Q: The target, a bacterial four helix bundle protein, ends in a phenylalanine. How does this antibody Fv meet that residue?

Target: MIKTFRDLEVYKESYELMIIVHKEVKKLPVYERNDLASQMRRASKSCPSNIAEGWAKRRFEKEFKRHLDAAIGSANEMEVHIETARDLNYWNKNLCEDLLKRYSYLGGKLNNLRNNWKTF

Starting Fv: VH: EVQLVQSGAEVKKPGSSVKVSCKASGGSINDYHISWVRQAPGQGLEWMGGIILYYDITNYAQKFQGRVTITADESTSTAYMELSSLRSEDTAVYYCARRKFDVDKPPNLKVSWGQGTLVTVSS VL: NFMLTQPHSVSESPGKTVTISCTRSSGSIGDNDVYWYQQRPGSAPTTVIYRDTKRASGVPDRFSGSIDSSSNSASLTISGLKTEDEADYYCQSIDSDLGFMVFGGGTKLTVL

Predicted complex (target, then binder):
Amino acid sequence: MIKTFRDLEVYKESYELMIIVHKEVKKLPVYERNDLASQMRRASKSCPSNIAEGWAKRRFEKEFKRHLDAAIGSANEMEVHIETARDLNYWNKNLCEDLLKRYSYLGGKLNNLRNNWKTF
Amino acid sequence: EVQLVQSGAEVKKPGSSVKVSCKASGGSINDYHISWVRQAPGQGLEWMGGIILYYDITNYAQKFQGRVTITADESTSTAYMELSSLRSEDTAVYYCARRKFDVDKPPNLKVSWGQGTLVTVSS
Amino acid sequence: NFMLTQPHSVSESPGKTVTISCTRSSGSIGDNDVYWYQQRPGSAPTTVIYRDTKRASGVPDRFSGSIDSSSNSASLTISGLKTEDEADYYCQSIDSDLGFMVFGGGTKLTVL
Repeated sequence: MIKTFRDLEVYKESYELMIIVHKEVKKLPVYERNDLASQMRRASKSCPSNIAEGWAKRRFEKEFKRHLDAAIGSANEMEVHIETARDLNYWNKNLCEDLLKRYSYLGGKLNNLRNNWKTF
Repeated sequence: EVQLVQSGAEVKKPGSSVKVSCKASGGSINDYHISWVRQAPGQGLEWMGGIILYYDITNYAQKFQGRVTITADESTSTAYMELSSLRSEDTAVYYCARRKFDVDKPPNLKVSWGQGTLVTVSS
Repeated sequence: NFMLTQPHSVSESPGKTVTISCTRSSGSIGDNDVYWYQQRPGSAPTTVIYRDTKRASGVPDRFSGSIDSSSNSASLTISGLKTEDEADYYCQSIDSDLGFMVFGGGTKLTVL
């Protein structure tokens, strides 16, 4: 039984990714502190936040799906930011490829949850 | 393939309550949407509410809000519908209907119905 | 909140084709899945069509479901009518904003 939003696999993965991103953005140059790093912190937080908010509304199919769509959007945005960090040589390529793989799988899991969520 | 077996017919007095059970065989309880639908004599189908136990979701039709309570027991694979403050207008056949629910697979939305439980409310 | 309107009754001869309509009062019929149920006298309903067009297991292929966006309706079509098809038929959709099932009023099919 899923008792809280914390029991959702998509929440756990998005939360873990958020913590990794917050630690790794410290490696960005000072120039990016209020630009790329700020955007990565925001998008990585938005993903698990929308999952948690949508969970509270889960009995309303349209409302839960709306928040899942926002979480998917944030996961996609993180892929763009990670590619940016890779292509500007801010992060090592192995870190970037690992994070890209994980955010891609998270997006896929969120999409399955969204599309398979049918209430009464 | 899945069978839903409901409790037997009941005769009730106005003002009392009735609790109808619906036991499912086959499949796991985590695969369940369960709805309660009633049909007054000569009338159409009327949705009362439903439960998804695995996700802790219960919804009630506005008409029955405050009078109906829907619960389920995972250990016995049984759902319950309790209707309080019974009136003669509540005389109906009460059905449970079940749909498989699995977020990891494309939804199988075939609905299976129980046999119905006649509840008669008379003085 | 929306309503689903069905004709009260339809009739047709054995071997012919009948179509039962189900018109949605507000919002688009295509927004939510449509189900069709058959109920013979004294029996529980059984599922005939789910997700607009898909036949339930054991339902003959002479039963078909369709959606017509221009009339904002769903239809159940039964070809090759048999006397065993005589029953009440209900359409059903979902109000996904409220999480409710919505039933049509039902249609009595008579096979003459």

A: It surrounds that ring, Phe120, with both chains, and also contacts Met1, Ile2, the stretch around Arg58 and the tail leading to Phe120. All structures and binding outcomes here are computed predictions, not measurements. H: and L: mark the binder's heavy and light chains, each numbered sequentially; target residues have no prefix.

Q: Should I expect H:Ile57Pro to leave binding intact, or change it?

A: Change it, for the worse, by prediction. In CDR-H2, H:Ile57 lies against Arg58, Arg59, Trp117 and Phe120. The variant cannot be placed reliably; proline may distort the loop.

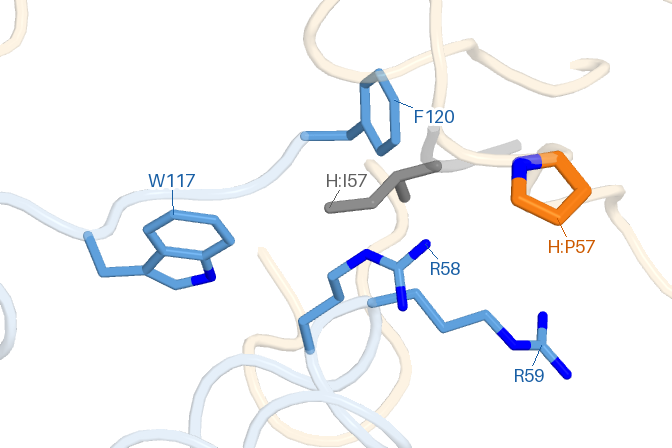
H:Ile57Pro overlaid on the earlier pose, with the old side chain gray, the new one orange, and target Arg58, Arg59, Trp117 and Phe120 blue. Only one of the repeated predictions is pictured each time, with dashes for its possible hydrogen bonds; some don't hold up in repeat predictions, and the text doesn't count them.

Q: Is H:Ile57Tyr a stronger binder than the baseline, the best design so far, or a weaker one?

A: A weaker one, as modelled. Its placement is also uncertain, but the ring may be too bulky for the space isoleucine fills.

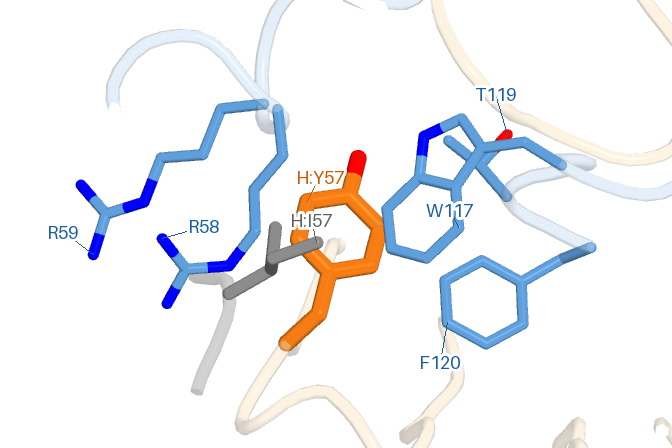
H:Ile57Tyr with target Arg58, Arg59, Trp117 and Phe120.

Q: Is H:Tyr54Leu a neutral mutation?

A: No, it is predicted to be detrimental. This CDR-H2 tyrosine rests on Met1 and Ile2 and hydrogen-bonds with Ile2, backbone to backbone. Leucine yields no trustworthy structure, leaving the cause unclear.

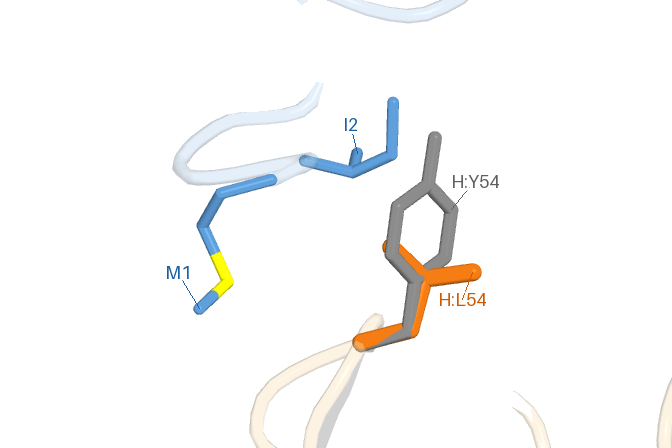
H:Tyr54Leu beside target Met1 and Ile2.

Q: Suppose L:Ile94Arg is introduced. What happens to binding?

A: It is expected to improve, and this becomes the baseline. Isoleucine here in CDR-L3 contacts only Phe120. Arginine keeps that contact, reaches Lys118, hydrogen-bonds to the Phe120 backbone and forms a salt bridge with Glu61. Its long stem and charged tip seem to suit this partly greasy, partly acidic spot.

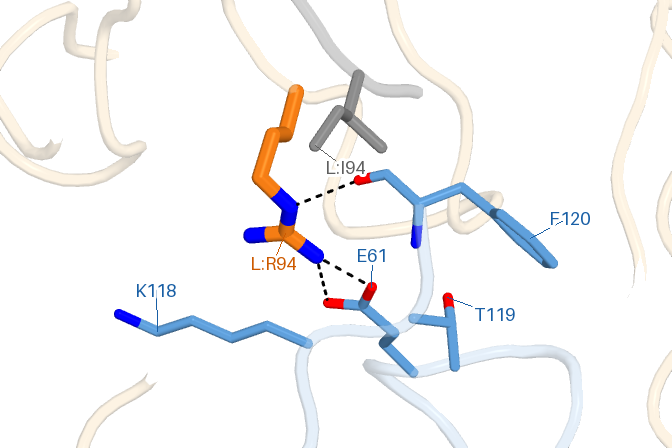
L:Ile94Arg with target Glu61, Lys118, Thr119 and Phe120.

Q: Would H:Ile57Trp/H:Arg99Ser bind less well than the baseline?

A: Yes, far less well in the prediction, with no dependable pose. H:Arg99 in CDR-H3 hydrogen-bonds to the backbone of Lys118 and Thr119. Serine may fall short and tryptophan may crowd its neighbours, but their effects cannot be separated.

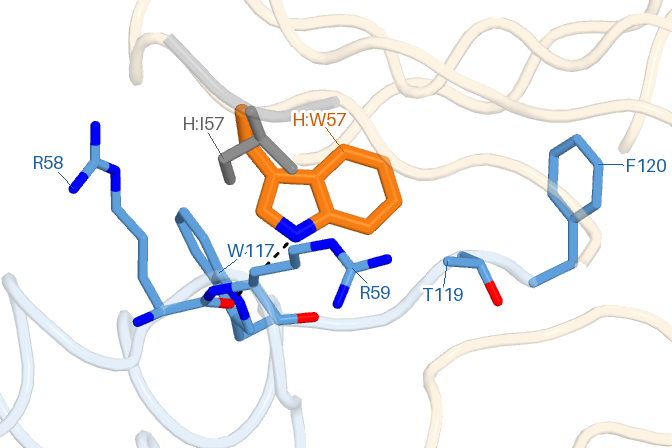
H:Ile57Trp with target Arg58, Arg59, Trp117 and Phe120.

Q: Is binding gained or reduced with H:Ile51Pro/H:Tyr55Asp?

A: Predicted binding is greatly reduced, and the pose is unresolved. H:Ile51 only grazes Phe120, whereas H:Tyr55 nestles against Ile2, Trp55 and Trp117. A charge in that hydrophobic patch, a proline straining CDR-H2, or both could be responsible.

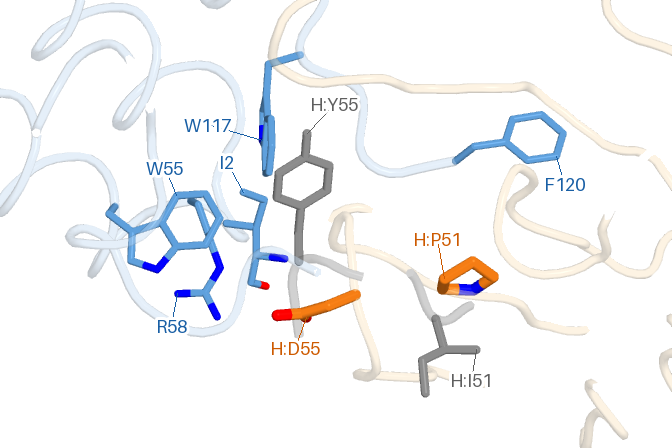
H:Ile51Pro/H:Tyr55Asp with target Ile2, Trp55, Arg58, Trp117 and Phe120.

Q: Should I expect H:Leu53His/L:Ser96Gly to change binding?

A: Yes, for the better, as computed, and both join the baseline. Histidine brushes Met1, where leucine has no lasting contact, while L:96 skims Glu61 and Lys62 either way. Elsewhere, H:Asp56 gains contact with Met1 and H:Pro107 with Asn116. The loops may settle differently, but neither mutation can take sole credit.

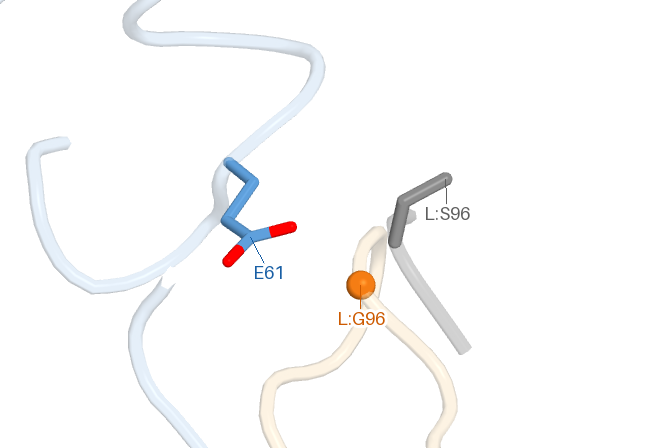
L:Ser96Gly near target Glu61.

Q: On this baseline, is H:Ile57Tyr stronger or weaker?

A: Much weaker, by prediction. Tyrosine keeps Arg59 but trades Arg58 and Trp117 for Thr119. The salt bridge from H:Asp56 to Arg58 and the hydrogen bond from H:Arg99 to Thr119 also disappear, suggesting that the ring displaces its surroundings.

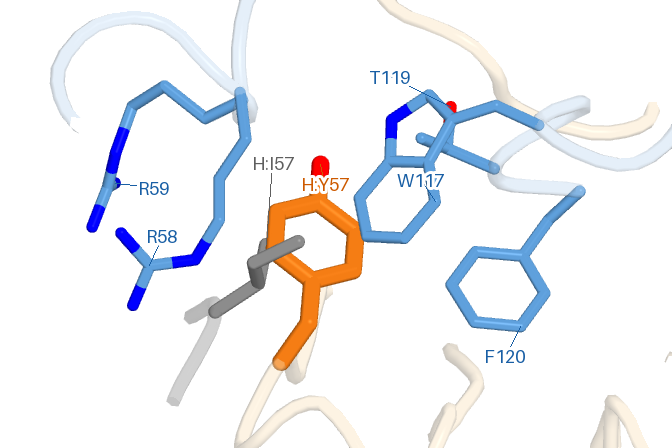
H:Ile57Tyr among target Arg58, Arg59, Trp117, Thr119 and Phe120.

Q: Is H:Asp102Leu neutral for binding?

A: Yes, it is modelled as neutral, so the baseline stays. Either residue at this CDR-H3 position scarcely reaches Asn116. H:Pro107 loses contact with Asn116 and Lys118 at no apparent cost.

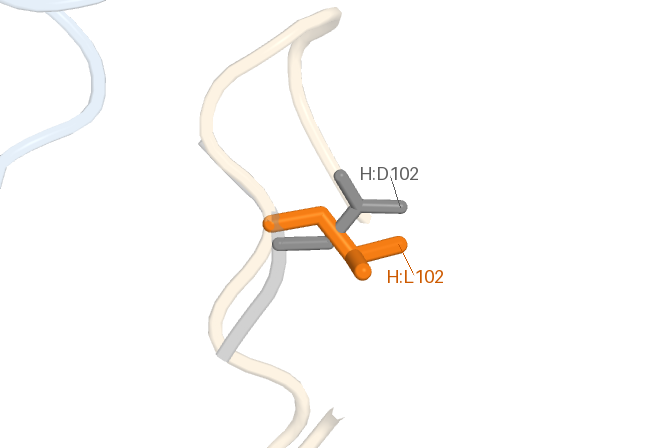
H:Asp102Leu, with no target residue close enough to draw.

Q: Suppose H:Ile57Trp/H:Lys105Arg goes in. What happens?

A: Binding is expected to weaken sharply. Tryptophan retains isoleucine's partners, and H:105 keeps its backbone hydrogen bond to Asn116. However, H:Arg99 loses its bond to Thr119, and H:Pro107 leaves Lys118. Bulk at H:57 is a plausible cause, though this pair does not isolate it.

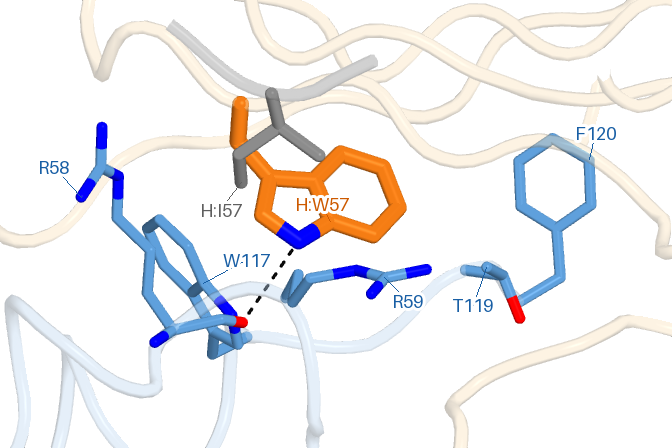
H:Ile57Trp among target Arg58, Arg59, Trp117, Thr119 and Phe120.

Q: Would H:His33Ala bind less well than the baseline?

A: No, it is predicted to bind better and is carried forward. Both residues touch Phe120 from CDR-H1. H:Phe101 gains contact with Thr119, while H:Pro107 leaves Asn116 and L:Met101 leaves Phe120. A smaller side chain may give the target's tail room to settle.

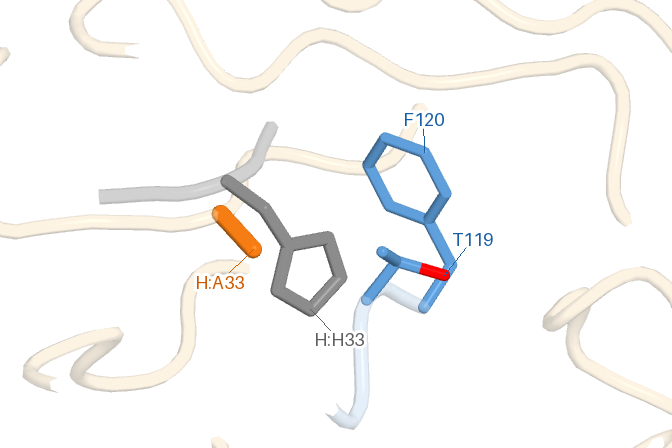
H:His33Ala beside target Thr119 and Phe120.

Q: Is binding gained or reduced with H:Asn59Tyr/L:Arg94Gly?

A: Greatly reduced, as modelled. Glycine gives up all of arginine's contacts, including the Glu61 salt bridge. H:59 shifts from Phe120 to Arg59, and framework H:Trp47 also loses Phe120. Uncovering that ring probably hurts, and either mutation may contribute.

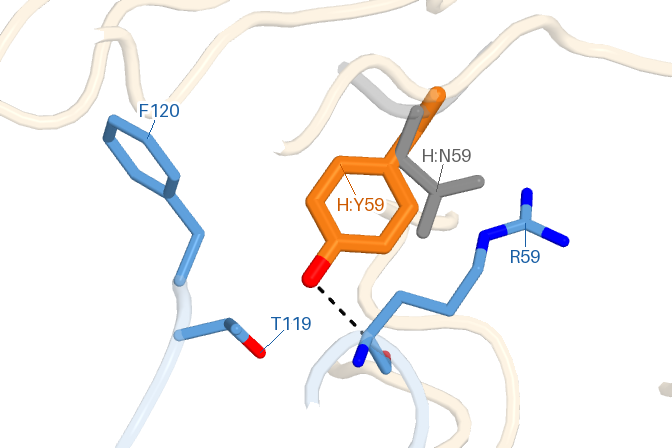
H:Asn59Tyr with target Arg59, Thr119 and Phe120.

Q: Should I expect H:Tyr54Met to leave binding intact?

A: Yes, predicted binding is intact, and the baseline keeps tyrosine. Methionine preserves the Met1 and Ile2 contacts and the backbone hydrogen bond. A ring thus seems unnecessary; a flexible chain may fit where branched leucine does not.

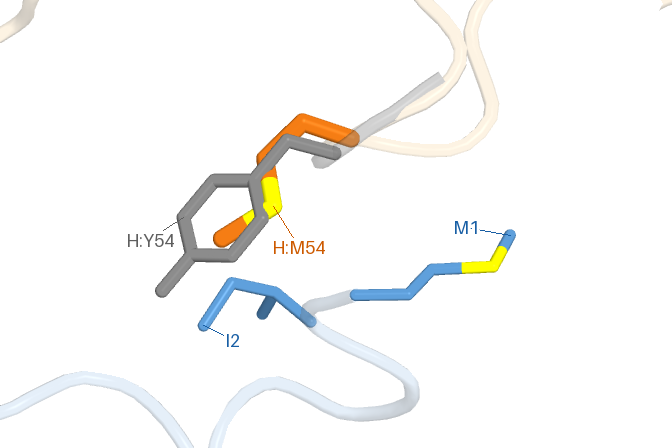
H:Tyr54Met beside target Met1 and Ile2.

Q: Which describes H:Phe101Tyr better, a stronger binder or a weaker one?

A: A weaker one, by prediction. Phenylalanine lies across Trp117, Lys118 and Thr119. Tyrosine keeps only Lys118, adding a hydrogen bond to its backbone, which apparently does not repay the lost packing.

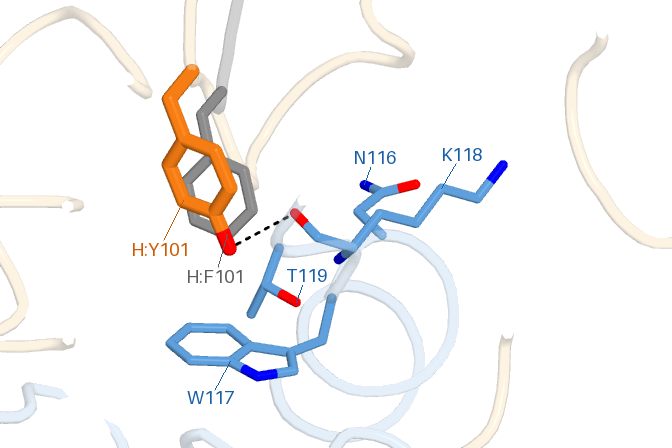
H:Phe101Tyr with target Asn116, Trp117, Lys118 and Thr119.

Q: Is H:Asp56Trp a neutral change?

A: Yes, as computed, and it is not kept. Tryptophan gives up the Arg58 salt bridge but adds contact with Lys3 and a hydrogen bond to the Ile2 backbone, perhaps an even trade. The Met1 contact and the backbone bond to Arg58 persist.

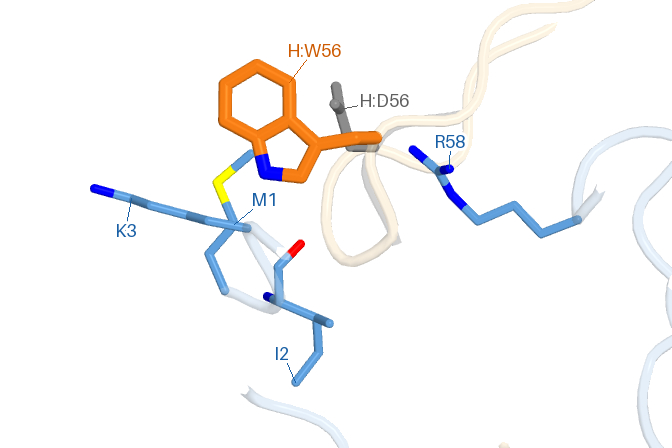
H:Asp56Trp with target Met1, Ile2, Lys3 and Arg58.

Q: Suppose L:Asp97Ser is introduced. What happens to binding?

A: Little change is predicted, so aspartate stays. Both residues lean on Lys62 and form backbone-to-backbone hydrogen bonds with Glu61 and Lys62, which likely explains why the side chain matters little.

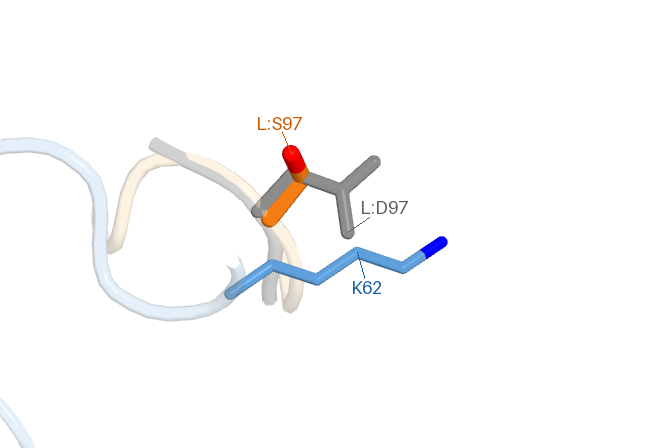
L:Asp97Ser beside target Lys62.

Q: Would L:Asp33Glu bind less well than the baseline?

A: No, about as well in the model, and the baseline stands. Either acid forms a salt bridge from CDR-L1 to Lys118, whose flexibility presumably accommodates the extra length.

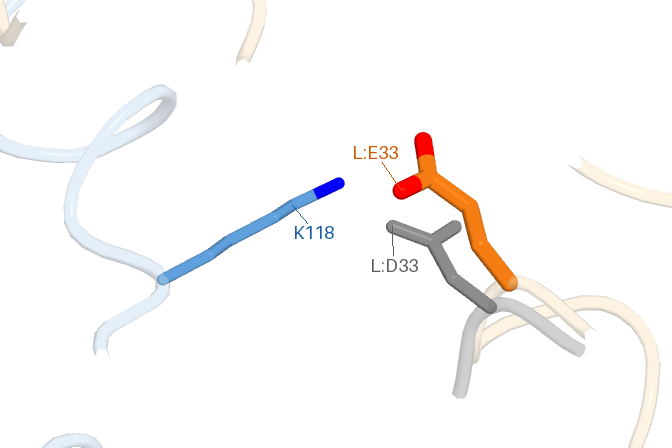
L:Asp33Glu beside target Lys118.

Q: Which design is best overall?

A: The one carrying H:His33Ala/H:Leu53His/L:Ile94Arg/L:Ser96Gly. It is predicted to bind far better than the start, with a confidently modelled interface.

Its sequence: VH: EVQLVQSGAEVKKPGSSVKVSCKASGGSINDYAISWVRQAPGQGLEWMGGIIHYYDITNYAQKFQGRVTITADESTSTAYMELSSLRSEDTAVYYCARRKFDVDKPPNLKVSWGQGTLVTVSS VL: NFMLTQPHSVSESPGKTVTISCTRSSGSIGDNDVYWYQQRPGSAPTTVIYRDTKRASGVPDRFSGSIDSSSNSASLTISGLKTEDEADYYCQSRDGDLGFMVFGGGTKLTVL

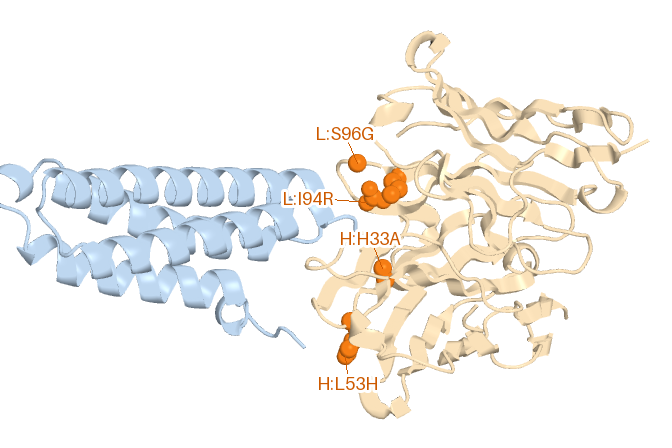
The final complex, with the target pale blue, the binder pale orange and side chains that differ from the start as orange spheres.

Q: What does this target want from a binder?

A: The predictions favor enclosing Phe120, with arginine at L:94 also reaching Glu61 and a small residue at H:33. They favor isoleucine at H:57 and phenylalanine at H:101 against Trp117, and tyrosine or methionine at H:54 against Met1 and Ile2. Support for H:Tyr55 in the hydrophobic patch, H:Arg99 along the tail's backbone, and H:His53 with L:Gly96 comes only from paired mutations. H:56, H:102, L:33 and L:97 each tolerate the one substitution tried.

The predictions argue against proline or large aromatics at H:57, leucine at H:54 and an added hydroxyl at H:101. Around the target's tail, a new hydrogen bond seems worthwhile only if the existing packing survives.